A nanobody against a probable Fe(2+)-trafficking protein

A phenylalanine on a target loop, surrounded by nanobody side chains, marks this site on the probable Fe(2+)-trafficking protein from Psittacicella. Nearby helices supply the rest of the surface. All structures and binding outcomes here are predictions, with no affinity measurements behind them.

Target sequence, possibly one domain of the protein: MTRMVFCQYLNKEAPGLPAQFYPGEIGKRIFENISAEAWAIWLKKQTMLVNEHHYNLMNLEHRKILEQAMVDFLFNGKDVTVKGYVAPEKEEQEQEQGEGRFKAL

Starting nanobody: QVQLVESGGGLVQAGGSLRLSCAASGRTSSIDYMGWFRQAPGKERESVAAINLRLGLLHYADSVKGRFTISRDNSKNTVYLQMNSLKPEDTAVYYCAALSVEEGGTVSLKFYWGQGTQVTVSS

Here is the predicted structure of the unmutated complex.
Amino acid sequence: MTRMVFCQYLNKEAPGLPAQFYPGEIGKRIFENISAEAWAIWLKKQTMLVNEHHYNLMNLEHRKILEQAMVDFLFNGKDVTVKGYVAPEKEEQEQEQGEGRFKAL
Amino acid sequence: QVQLVESGGGLVQAGGSLRLSCAASGRTSSIDYMGWFRQAPGKERESVAAINLRLGLLHYADSVKGRFTISRDNSKNTVYLQMNSLKPEDTAVYYCAALSVEEGGTVSLKFYWGQGTQVTVSS
């Protein structure tokens, strides 16, 4: 009894995951939209990325980079190759980050 | 090919703690992920926590962050779920699951489920 999804990575109907293994809303998105085959391919790439870039998985920023790489690979059409993958930079952002005039408390 | 056996469930008062164990046997070297799911009566099964065994990378549902901790022993054949500050809403059957990536000629996934252990949190 194989659950079928339209896999956004493969762009076709394919067998999905039998359950939402990755917790949270991103995991729900994967469960609903990503095939078992695509997830397996991502798991191999994740391991290669960690090994090539020597990510420290106790580091929150490295975990965020890996999560973003997953989203880019599965959903955003990015080729997340082991060599040459450059984490998205925070090019927009730090100017507004912590210094917006917060109402007093 | 892989068997999962959960233990550690039971009845506990709100605010208490339990530690679940999941022992894997069989072809355990092929397991890439292990995790915990739960299913309350009348609700869908939901993912609670997962660990990438190759990397040690951990993931949690928002509803349990800060209260539950998934961990493994050094053999990587057993994972644990330490559940602290338990609430009545945590009452469910808790299932251990494992996922392996099979590379026989094409890449495919195999899923394995335990039979579940009941956790009941009284108010």

The phenylalanine is the target's Phe21. Numbering runs sequentially along each chain and follows no antibody convention. Residues belong to the nanobody unless assigned to the target. Each mutant is made from the running best and compared with it.

1. H59P is predicted to weaken affinity. In CDR2, His59 lies against the target's Tyr22 and Pro23, whereas proline reaches only the tyrosine. Neighbouring Leu57 also loses the target's Arg63. The smaller ring probably covers this loop less well, and the starting design remains the running best.

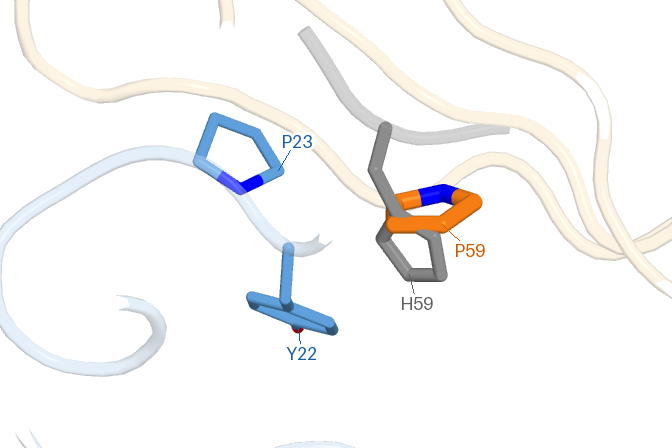
H59P beside the target's Tyr22 and Pro23, with the old side chain gray, the new one orange and target residues blue. Only one of the repeated predictions is pictured each time, with dashes for its possible hydrogen bonds; the text follows the consensus of the predictions, so the two can differ.

2. With Y33I, N52D and E103D, the modelled interaction suffers. Ile33 in CDR1 keeps the tyrosine's contacts with the target's Phe21 and Leu43. However, Asp52 in CDR2 loses the hydrogen bond to the target's Gln46, and the shorter Asp103 in CDR3 loses the salt bridge to the target's Lys44. Either loss could matter, but the replacements cannot be judged separately.

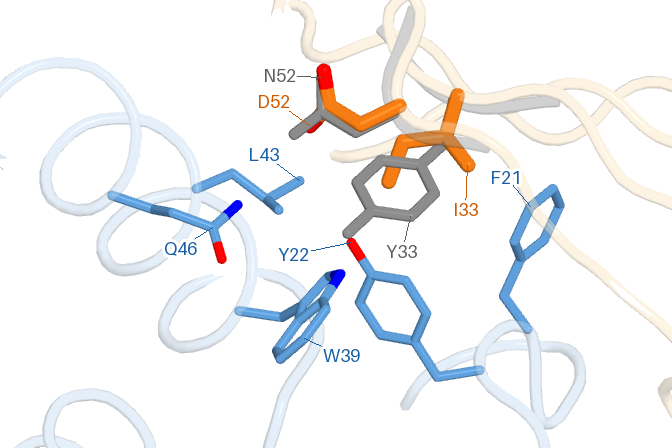
Y33I and N52D with the target's Phe21, Trp39, Leu43 and Gln46.

3. The Y33A, L58T mutant is expected to be less able to bind. Ala33 still touches the target's Phe21 but no longer reaches its Leu43. Thr58, replacing a CDR2 leucine with no stable contact, only grazes the target's Pro23. The pose shifts, and framework Phe37 loses the target's Gln20 and Phe21, perhaps because the tyrosine helped seat the nanobody.

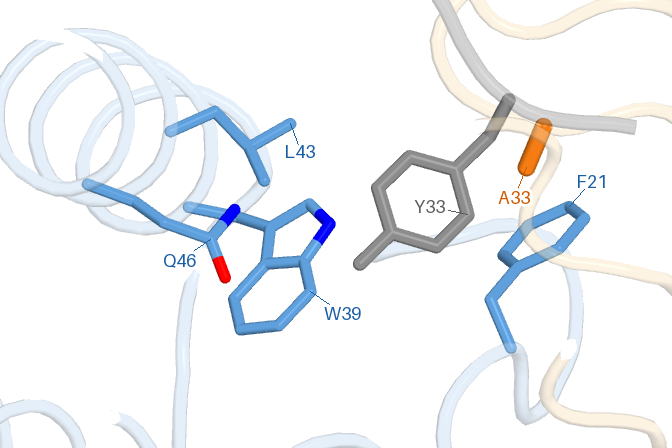
Y33A with the target's Phe21, Trp39, Leu43 and Gln46.

4. The combination I31L, R54S and L58M outperforms the running best in predicted binding and takes its place. Arg54 in CDR2 only brushed the target's Thr47, and none of the new residues contacts the target consistently. Elsewhere, Leu109 and Phe111 in CDR3 gain contacts along the target's Leu17 to Ala19, while two hydrogen bonds disappear. The contacts offer no clear explanation for the gain.

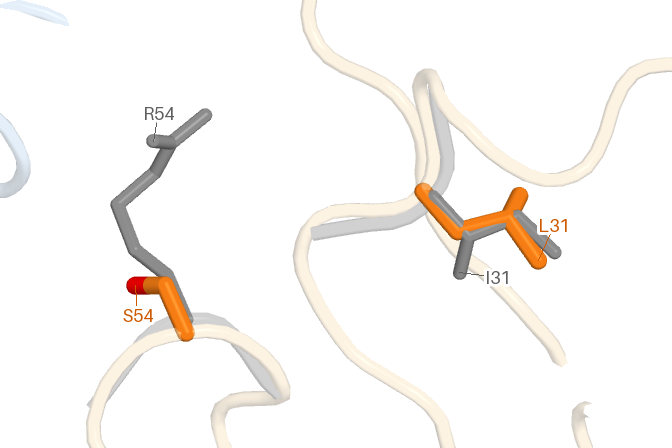
R54S and I31L, with the old nanobody laid onto the new pose and no target residue close enough to draw.

5. The L55W change greatly hurts predicted binding. Leu55 in CDR2 rests on the target's helical Gln46 and Val50. Tryptophan gives up the glutamine and spreads over the target's Thr47, Val50, Asn51 and Leu57, while Leu109 loses the target's Leu17 and Pro18. The bulky ring may disturb the fit elsewhere, so the leucine stays.

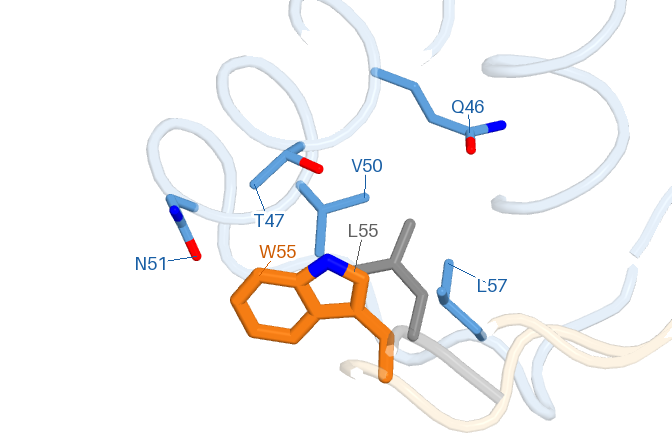
L55W with the target's Gln46, Thr47, Val50, Asn51 and Leu57.

6. Together, G35Y and L57I lower the computed affinity. Gly35 in CDR1 scarcely meets the target's Phe21. Tyrosine makes that contact, but the pose shifts and both Tyr33 and Ala50 lose it. In CDR2, Ile57 trades the target's Arg63 for its Gln46. Crowding by the new ring is plausible, though either replacement could be responsible.

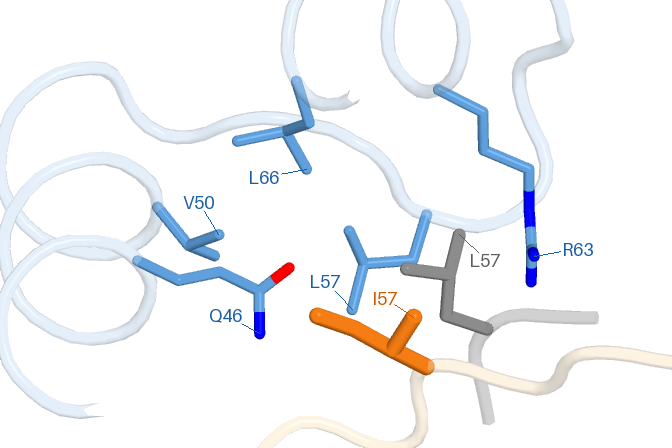
L57I with the target's Gln46, Val50, Leu57, Arg63 and Leu66.

7. The predicted interaction benefits greatly from G35I, which joins the running best. Isoleucine presses against the target's Phe21, where glycine offered almost nothing. Framework Ser47 also gains contact with that residue, while Ala50 loses it. A medium-sized hydrophobic side chain seems to fill the space beside the ring, without the shift seen in the tyrosine-bearing mutant.

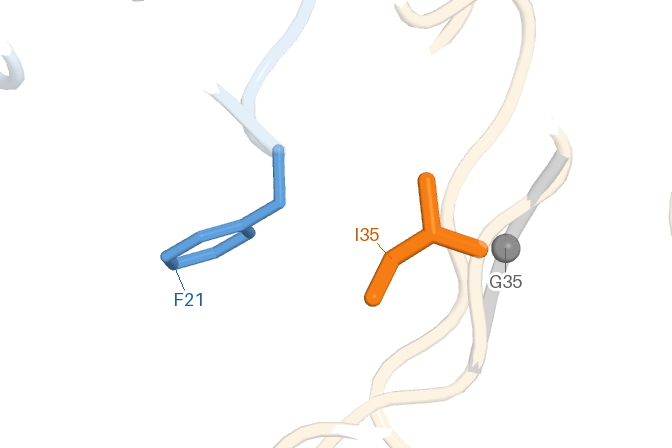
G35I beside the target's Phe21.

8. D32Y is expected to leave the nanobody far less able to bind. Asp32 in CDR1 has no lasting target contact, whereas tyrosine reaches the target's Leu43, and Asn52 regains its hydrogen bond to the target's Gln46. These gains do not explain the decline. The aspartate, which is retained, may help shape its own loop.

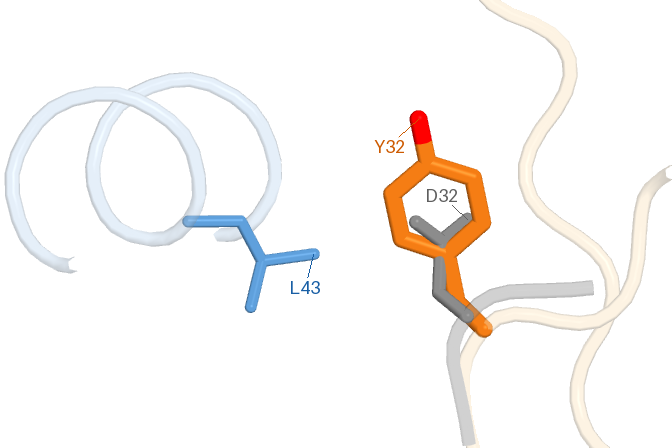
D32Y beside the target's Leu43.

9. The mutant carrying Y33E, E103N and L109F falls far below the running best in predicted binding. Glu33 hydrogen-bonds to the target's Trp39 but abandons its Phe21, and neutral Asn103 loses the salt bridge to its Lys44. Phe109 adds the target's Leu17 and Phe21 to the leucine's contacts. A charge in a hydrophobic patch and a missing ion pair are both plausible costs, although neither is isolated.

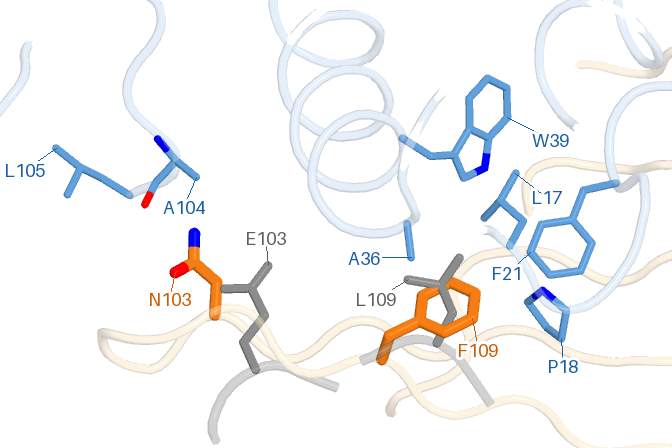
L109F and E103N with the target's Leu17, Pro18, Phe21, Ala36, Trp39, Ala104 and Leu105.

10. H59E sharply reduces modelled binding. Like the histidine, glutamate lies against the target's Tyr22 and Pro23 and hydrogen-bonds to the tyrosine. It also brings a negative charge close to the target's Glu67, so repulsion is a likely cause. Histidine stays, covering both loop residues without that penalty.

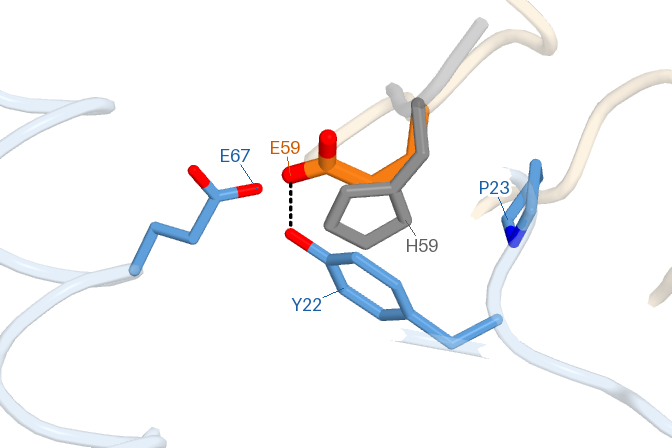
H59E with the target's Tyr22, Pro23 and Glu67.

11. L55F weakens predicted affinity. Phenylalanine keeps the leucine's contacts with the target's Gln46 and Val50 and adds its Thr47 and Leu57, but Tyr33 loses the target's Trp39. As with tryptophan, a larger ring here accompanies lost packing elsewhere, suggesting that leucine is the better size.

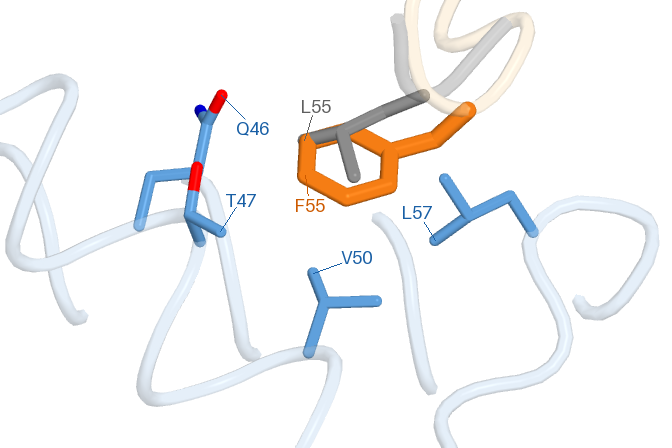
L55F with the target's Gln46, Thr47, Val50 and Leu57.

12. The computed interaction suffers with L99Y. Leu99 in CDR3 sits against the target's Phe21. Tyrosine does too, adding packing and a hydrogen bond with the target's Trp39. However, Tyr33 loses both of those partners and Ile35 loses the phenylalanine. The new ring appears to displace useful neighbours, and is not kept.

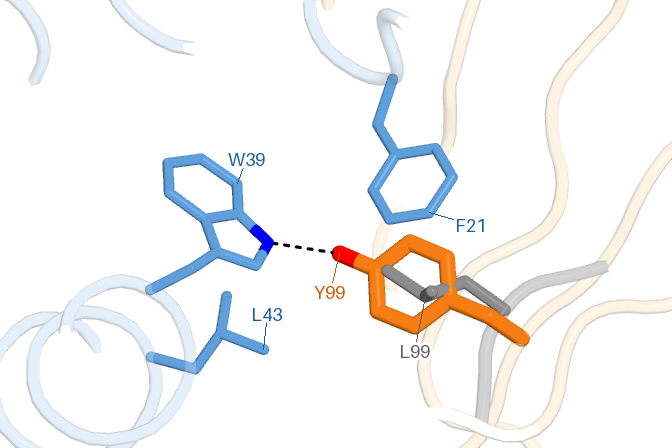
L99Y with the target's Phe21, Trp39 and Leu43.

13. The Y33A, I35G mutant is predicted to be much less able to bind. Tyr33 spans the target's Phe21, Trp39 and Leu43, but alanine only skims the first, and glycine removes the isoleucine's contact with that same ring. The pose shifts. This fits the earlier gain from Ile35, although the tyrosine's share of the loss remains unknown.

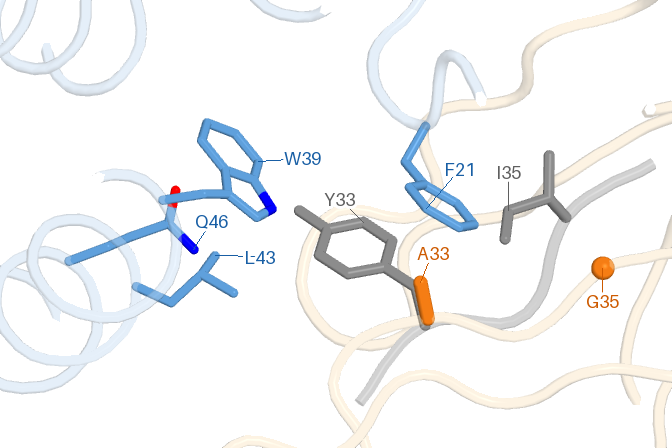
Y33A and I35G with the target's Phe21, Trp39, Leu43 and Gln46.

14. L57D trails the running best by a wide margin in predicted binding. The nanobody's Leu57 touches the target's own Leu57 and its Arg63. Aspartate keeps only the leucine contact and forms no salt bridge with the arginine. This spot seems to need nonpolar reach more than an opposite charge.

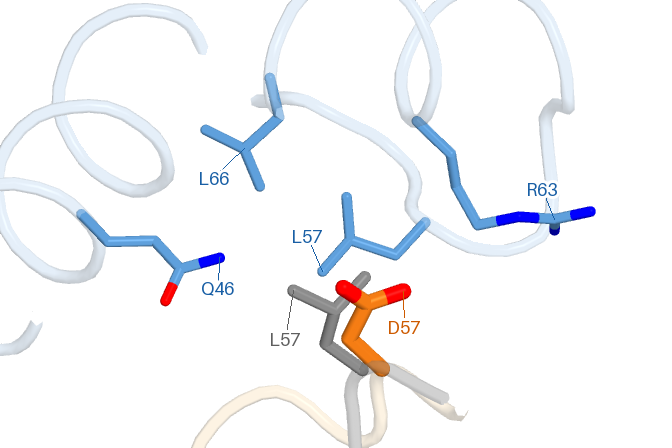
L57D with the target's Gln46, Leu57, Arg63 and Leu66.

15. The paired changes S100R and G104K help predicted binding and enter the running best. Neither CDR3 position has a persistent target contact, before or after. Tyr33 gains a hydrogen bond to the backbone of the target's Phe21, and Ser47 moves its backbone hydrogen bond from that residue to the target's Gln20. The benefit may come indirectly from loop shape or charge, and neither replacement can be credited alone.

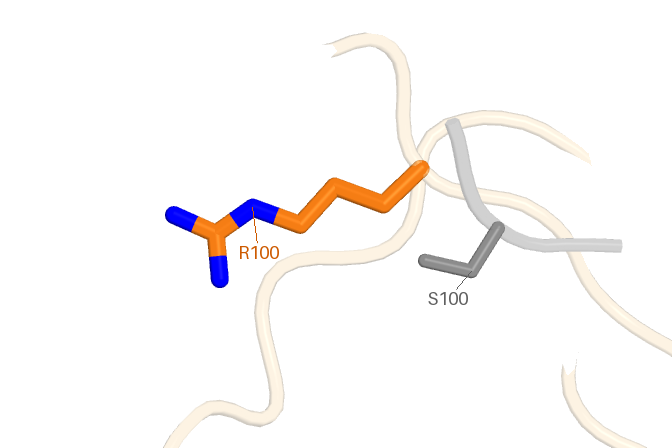
S100R, with no target residue close enough to draw.

16. L57V lowers the expected affinity. Valine preserves contact with the target's Leu57 but loses its Arg63, as isoleucine and aspartate did. Hydrophobicity alone seems insufficient, and leucine's length and shape probably let it span both partners.

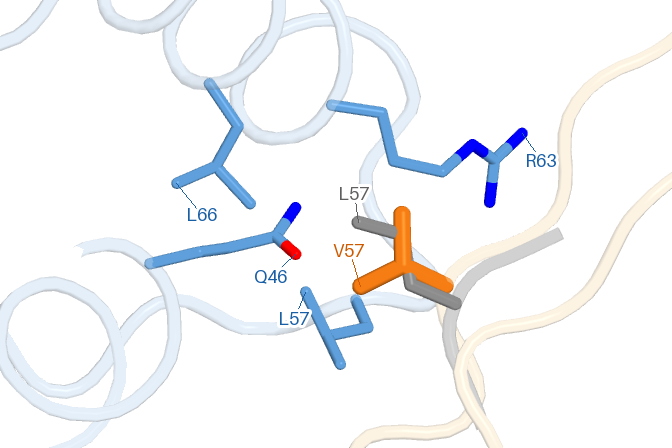
L57V with the target's Gln46, Leu57, Arg63 and Leu66.

17. The predicted interaction suffers severely with L99P. Leucine packs against the target's Phe21, but with proline no reliable binding pose emerges, so new contacts cannot be described. Proline may distort the base of CDR3 as well as removing that packing. Leu99 stays.

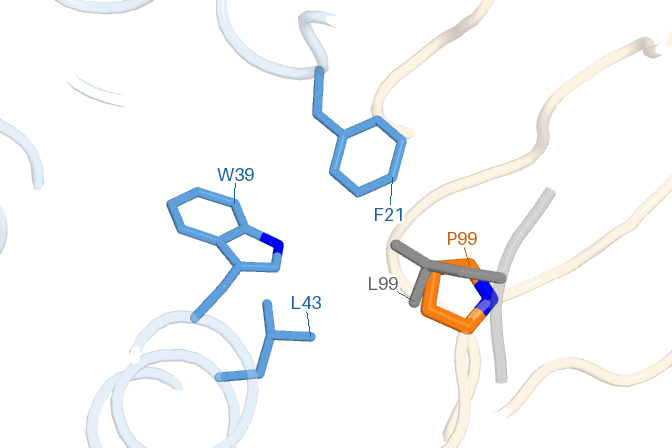
L99P with the target's Phe21, Trp39 and Leu43.

The best design overall is mutant 15, carrying I31L, G35I, R54S, L58M, S100R and G104K. It is predicted to bind far better than the starting nanobody, with a confidently modelled interface.

Final nanobody: QVQLVESGGGLVQAGGSLRLSCAASGRTSSLDYMIWFRQAPGKERESVAAINLSLGLMHYADSVKGRFTISRDNSKNTVYLQMNSLKPEDTAVYYCAALRVEEKGTVSLKFYWGQGTQVTVSS

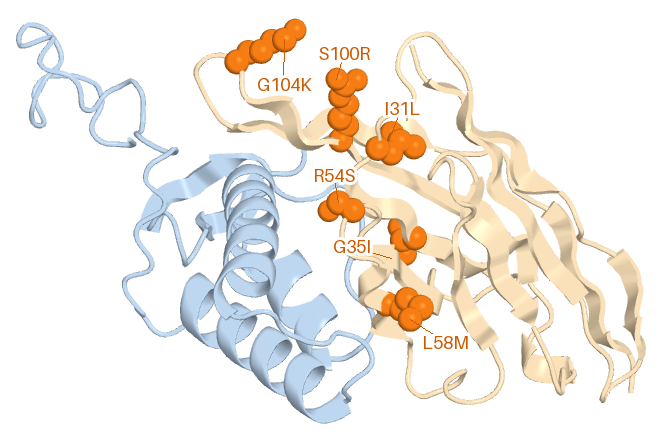
The final complex, with the target pale blue, the nanobody pale orange and side chains that differ from the start as orange spheres.

The predictions favor a close hydrophobic enclosure of the target's Phe21, built from Tyr33, Ile35, Phe37, Ala97, Leu99, Phe111 and Trp113. Isoleucine at 35 is the only gain traced to a single replacement. Along the target's helices, they favor leucines at 55 and 57, while His59 suits the target's Tyr22 and Pro23. The best design also keeps Asn52 hydrogen-bonded to the target's Gln46 and Glu103 paired with its Lys44, though neither position is tested alone.

The predictions argue against aromatic replacements at 32, 55 and 99, proline at 59 or 99, shorter side chains at 57, and negative charge at 57 or 59. Added contacts are no guarantee of better predicted binding, especially when they disturb the packing already in place.